The target was hemerythrin from Acidobacteriota: MALITWDARLETGHPTIDEQHKALIDAYNALHYAMKQGKGKDELHKVLSFLADYTVSHFRMEEDLMAAHAYAGAQRHKELHADLVAKVTDLVHKLNSGQAMLTLQVMDFLEGWLVEHIQGEDYRLAQALRA

The starting binder was an antibody Fv: VH: QVQLQQSAAELARPGASVKMSCKASGYTFTYHKMHWIKQRPGQGLEWIGYIRPGLGKIEYNQKFRDKTTLTADKSSSTAYMQLSSLTSEDSAVYYCARFAAFGDNSSYWGQGTLVTVSA VL: QAVVTQESALTTSPGETVTLTCRSSTGAVGDDHYANWVQEKPDHLFTGLIGGDLNRVPGVPARFSGSLIGDKAALTITGAQTEDEAIYFCALSSLDLSVFGGGTKLTVL

Predicted complex (target, then binder):
């Protein structure tokens, strides 16, 4: 019952990036599954917080690779990372304070964002790292 | 700015197939679902399904699963819908649409493609 | 398969507040579904009004607001105007599917 199934279309060719992308997708699918099973708000908040923390860690790893390689696309790529982190961080804060609820619309956004970022921006980064 | 430009009206005979297009511009095509909606004359809206062009994920209203095929071409930012085995019940205006979503509260509708099925 | 129910018709007057509702047969709007509100004007002119997060779509007049009332989604027009006469659809989305309601024809007299 996974929303995103890992397959070759998501591979960037960089072993560390691909390993972490698989973990991100697994965490996203776990959150979706928990929502579909009707888990309580406290459990959903914990799963979302884990996904958010892993996302931040993964982005830091990619940004370290960009800096070490002097990647020409680094500024735009980091801006996309910062934009997502800001949105997710704000959502987590609102959920923890009772000012928002986790919704299926948020899950739909994350699905689209993750897939486009992996296939576009992270793919281009991985190719640049091999050159 | 953002535009969903749909292909021209179709006149078809029963039993035929038609394929219509929806070209997106002004936003990142692969980040968002593209929904398809049917409206028969004097009637409300029926949701047909969506495609998520990134992975090619598709969900259909079960009523339309055997009638419709959704595809997308990422390189041209164009979504397609094919209607098969046409009957008079398929005569309608068909819309593509992007619904307002978390992180981008914009909504856009194509102008519609009229399909007329007549003997 | 979810059935989405809206009032078939409502009548209001200029300056009045009117609330349209949208209910799913399979669960509460909110955790189980999210709603989009769409306006249809003559000649098949469709305009998104309210997104699933209950925020107005950019460019939509402030008199339109979205909310949840009990298990239902609601669209409220505060200070209705004659140009608000239209058909209003809600689309309720679950993880896998979306369903339109039958639409509410709003008359402003």

Binder residues carry H: (heavy) or L: (light) and are numbered sequentially along each chain; unprefixed residues are the target's. All structures and binding effects were computed, and none was tested experimentally.

The site was largely helical. Its acidic D108 formed a salt bridge with H:K33, and E111 did so with H:R52 and H:K57. Nearby, H:F102 lay against Q105, V106 and F109. Each round mutated the template, the best design so far.

Round 1 combined R to F at position H:52 with S to V at L:94, and predicted binding was much weaker. No reliable pose emerged. In CDR-H2, H:R52 had paired with E111 and hydrogen-bonded to the D108 backbone, neither of which a phenyl ring can do. L:S94 had only grazed L104, making the arginine the likelier loss.

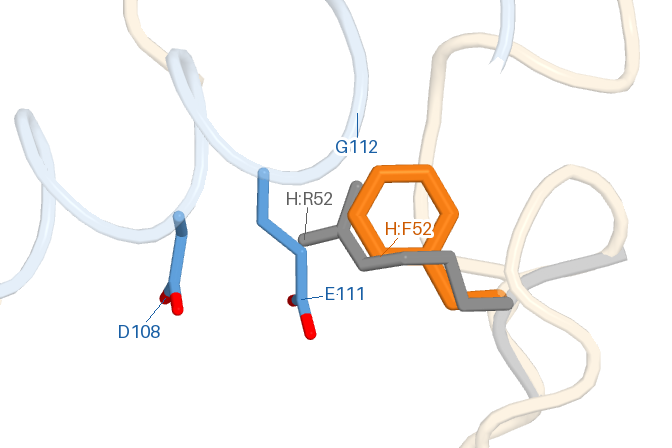
R to F at H:52, overlaid on the template pose near D108, E111 and G112, with the old side chain gray, the new orange and target residues blue. Here and below, any dashes link polar atoms that lie close in one sampled model; the description keeps to bonds found in a majority of the models.

In round 2, G to K at position H:54 was predicted to be harmful. The glycine had skimmed V115 and Q119, whereas lysine reached E116 and Q119. It formed no salt bridge, so its charge may have gone uncompensated.

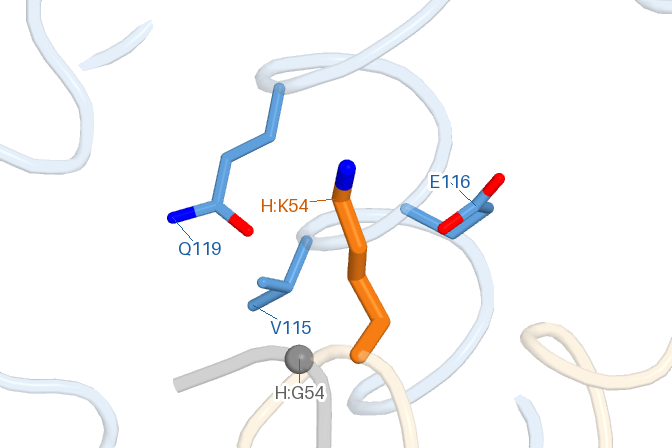
G to K at H:54, with V115, E116 and Q119.

Round 3 tried S to G at position L:94, which was predicted to be harmless. Both residues only brushed L104, suggesting that this CDR-L3 hydroxyl contributed little. The template was kept.

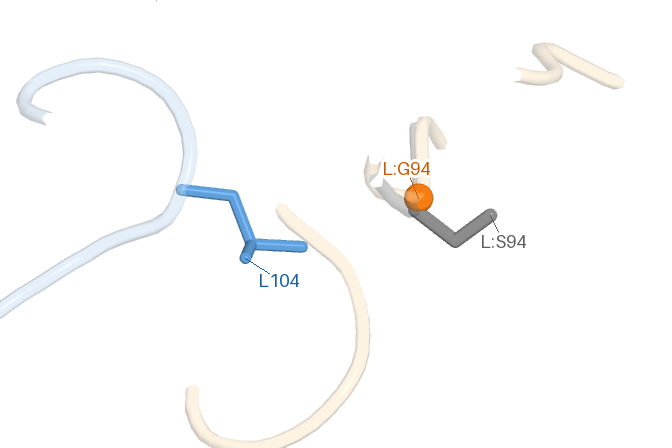
S to G at L:94, beside L104.

With F to I at position H:102 in round 4, predicted binding weakened. Isoleucine kept this CDR-H3 position's contacts with Q105, V106 and F109 and added L91. The contacts alone did not explain the loss, though a flat ring may fit this surface better than a branched chain.

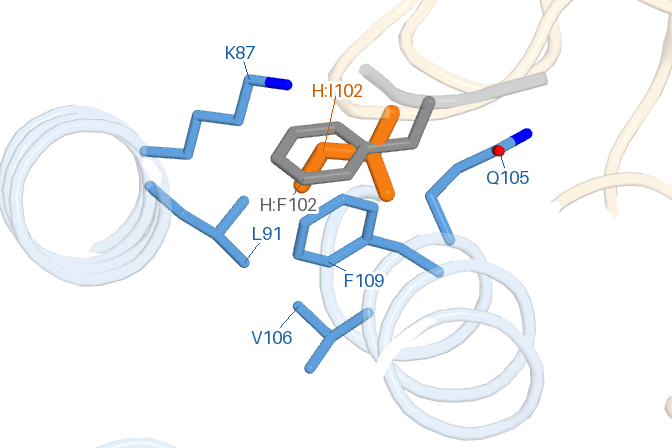
F to I at H:102, among K87, L91, Q105, V106 and F109.

Round 5 brought R to A at position H:52, L to V at H:55 and F to L at H:102, a set predicted to be very harmful. The complex could not be modeled with confidence. The arginine's charge and the aromatic ring were gone, and the side chain that had met I4 and V115 was shorter. Their separate costs were unresolved.

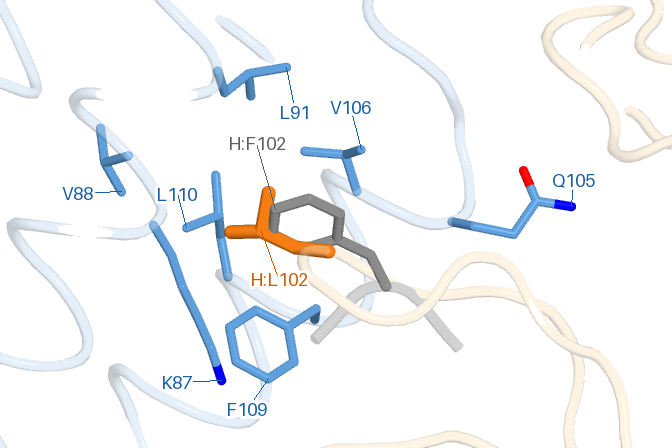
F to L at H:102, with surrounding residues including L91, V106 and F109.

Round 6 made R to P at position H:52, D to N at L:31 and L to S at L:95. Predicted binding fell sharply, leaving no trustworthy pose. L:D31 had been peripheral, while L:L95 had rested against the target's H32 and L104. Losing the arginine again might alone have sufficed.

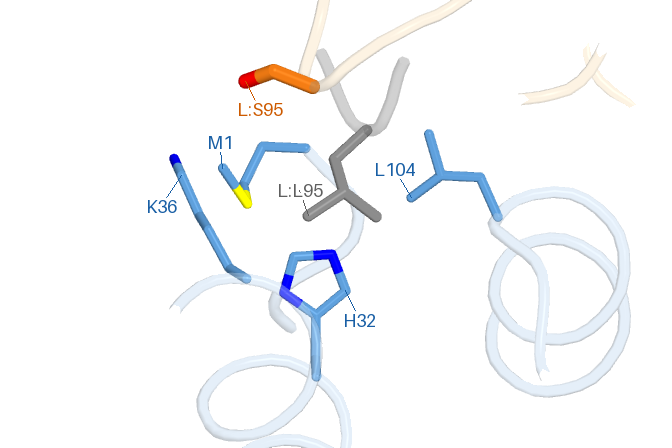
L to S at L:95, near M1, H32, K36 and L104.

In round 7, L to I at position H:55 and S to Q at L:94 gave weaker predicted binding. The pose was uncertain. Branching nearer the backbone might have disturbed the leucine's fit against I4 and V115, or glutamine might have crowded L104.

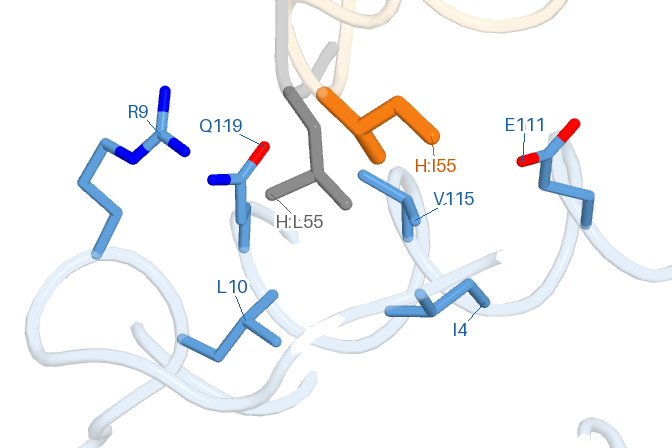
L to I at H:55, overlaid on the template pose near I4, R9 and V115.

Round 8 paired Y to I at position H:31 with G to Y at L:30, and predicted binding was stronger. In CDR-H1, isoleucine kept the tyrosine's contacts with W113 and E116 and added F109 and G112, plausibly sitting closer to the helix. In CDR-L1, the new tyrosine reached M101, where glycine had made no lasting contact. Either could have supplied the gain, and both entered the template.

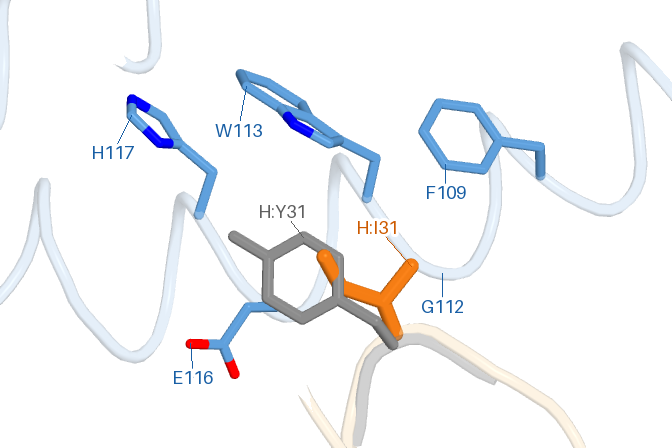
Y to I at H:31, facing F109, G112, W113, E116 and H117.

Round 9 introduced T to S at position H:28, D to N at L:53 and L to V at L:95, together predicted to be harmful. Serine hydrogen-bonded to E116, but L:53 lost its backbone hydrogen bond to Q105, and valine exchanged H32 and M107 for Q105. The pose shifted and H:F102 left K87 and L91, perhaps outweighing the new bonding.

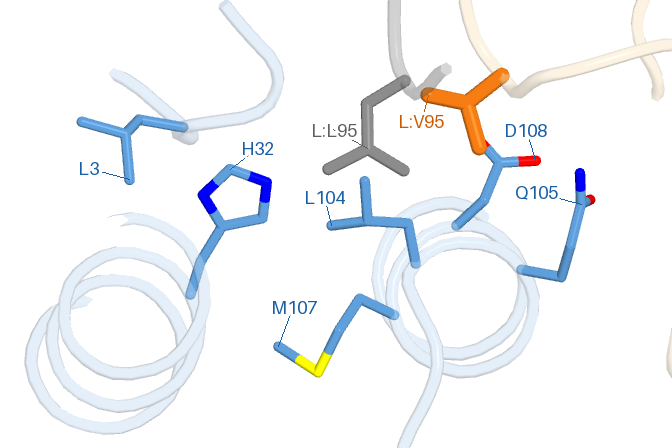
L to V at L:95, with residues including H32, L104, Q105 and M107.

Round 10 changed only R to N at position H:52, and predicted binding became much weaker. No dependable pose remained. Asparagine is polar but short and neutral, so it presumably could not replace the salt bridges that arginine now made to both D108 and E111. This fitted every earlier substitution here.

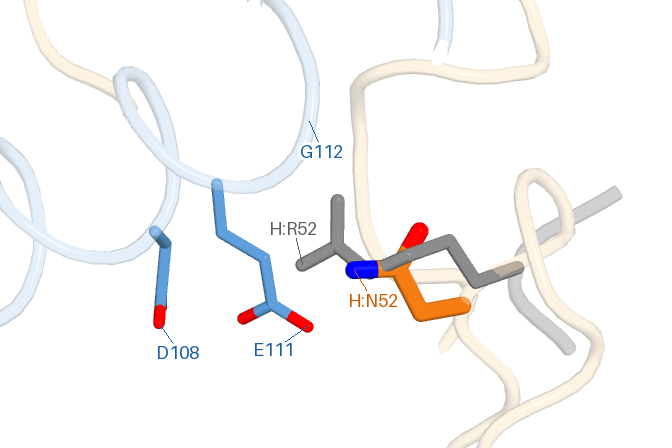
R to N at H:52, near D108, E111 and G112.

In round 11, G to V at position H:54 was predicted to be helpful. Valine settled against V115 and E116, and H:R52 gained contact with G112, although H:L55 moved from R9 and L10 to E111. Given the lysine result, this spot appeared to suit a compact nonpolar group. The valine joined the template.

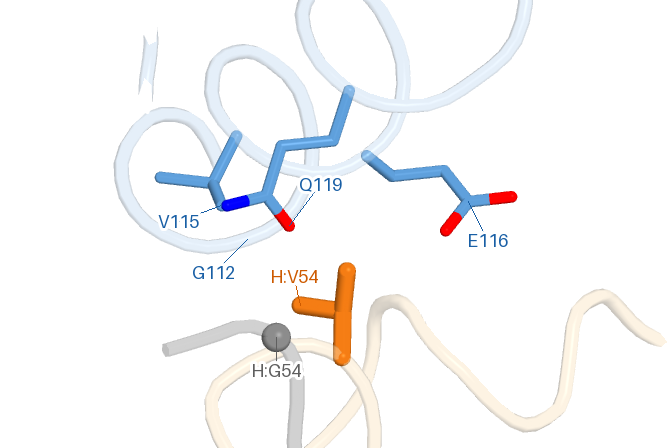
G to V at H:54, against G112, V115, E116 and Q119.

Round 12 tested F to K at position H:102, with far weaker predicted binding. The model found no convincing pose. The ring had covered L91, V106 and F109 beside K87, a mostly nonpolar patch likely to disfavor another positive charge.

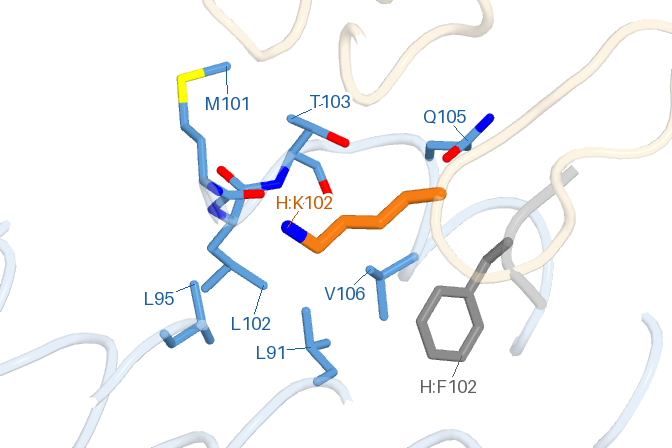
F to K at H:102, overlaid on the template pose near L91, Q105 and V106.

Round 13 combined L to F at position L:54, S to G at L:94 and L to N at L:95, and predicted binding strengthened. In CDR-L2, phenylalanine turned a glancing contact with M101 into a fuller one. Glycine lightly touched D108, while asparagine gave up H32, L104, M107 and D108, keeping only L3. New hydrogen bonds linked H:N105 to Q105 and the L:G52 backbone to T103 and Q105, though H:A100 lost its bond to Q105. The loops may have settled more favorably, but no mutation could be credited alone. All three were carried forward.

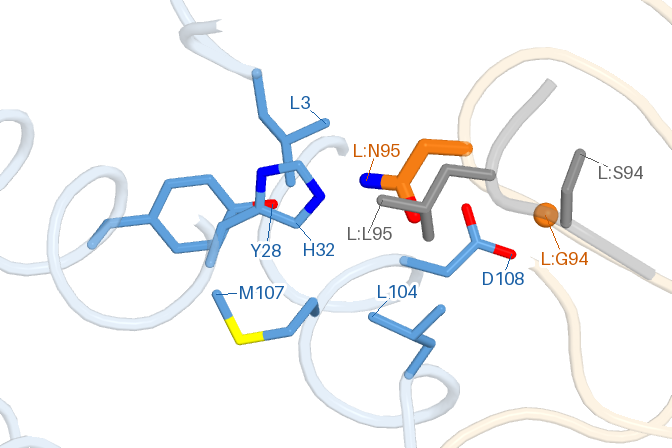
L to N at L:95 and S to G at L:94, near residues including L3, H32, L104 and D108.

In round 14, V to K at position H:54, A to Y at H:101 and D to Y at L:53 were predicted to be strongly harmful. No pose was credible. Lysine displaced the valine that had met G112, V115 and E116, and two bulky rings replaced small residues that had skirted Q105, possibly causing crowding.

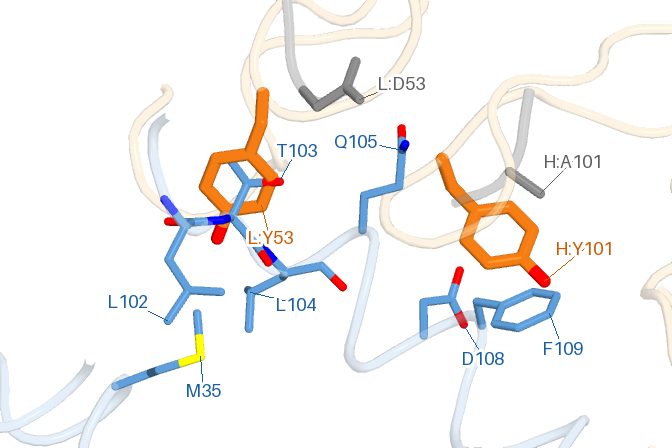
D to Y at L:53 and A to Y at H:101, overlaid on the template pose near T103, Q105 and F109.

Round 15 made K to Q at position H:33 and D to N at L:53, and predicted binding dropped steeply. The pose was again unreliable. Neutral glutamine could not keep the salt bridge to D108, a plausible cause, although the mutation beside T103 and Q105 may have contributed.

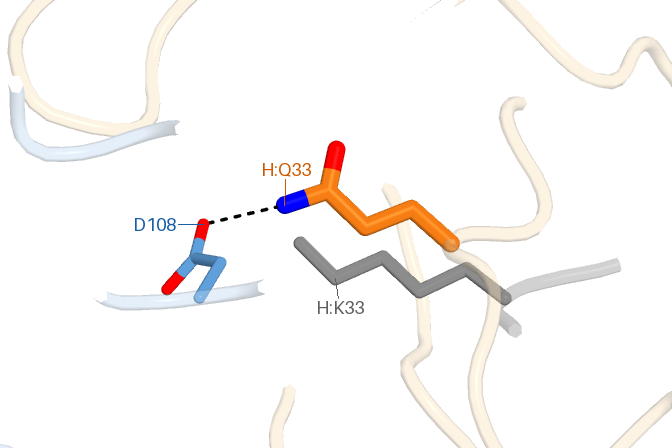
K to Q at H:33, beside D108.

The best design came from round 13, with a confidently modeled interface and much stronger predicted binding than the start: VH: QVQLQQSAAELARPGASVKMSCKASGYTFTIHKMHWIKQRPGQGLEWIGYIRPVLGKIEYNQKFRDKTTLTADKSSSTAYMQLSSLTSEDSAVYYCARFAAFGDNSSYWGQGTLVTVSA VL: QAVVTQESALTTSPGETVTLTCRSSTGAVYDDHYANWVQEKPDHLFTGLIGGDFNRVPGVPARFSGSLIGDKAALTITGAQTEDEAIYFCALSGNDLSVFGGGTKLTVL

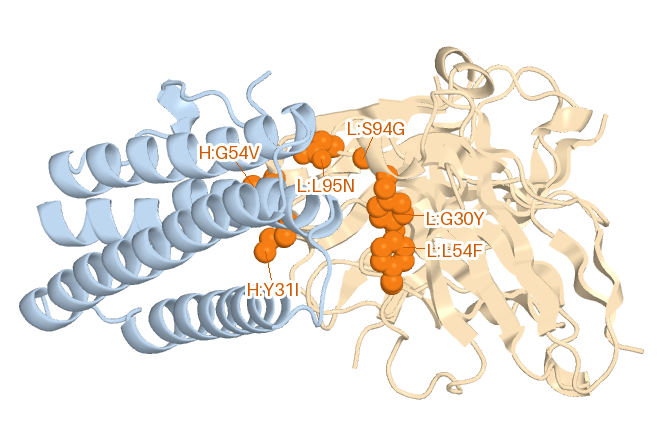
The final complex, with the target pale blue, the binder pale orange and side chains differing from the start as orange spheres.

Overall, the predictions favored long, positive side chains facing D108 and E111: most clearly H:R52, alongside H:K33 and H:K57. They favored an aromatic ring at H:102 over L91, V106 and F109, and compact nonpolar residues along the G112 to E116 stretch, namely H:V54 and, less certainly, H:I31. Aromatics at L:30 and L:54 near T103 and M101, and asparagine at L:95, were supported only in combinations. The changes to avoid were replacing H:R52 or H:F102, putting lysine at H:54 and, more tentatively, neutralizing H:K33 or crowding Q105.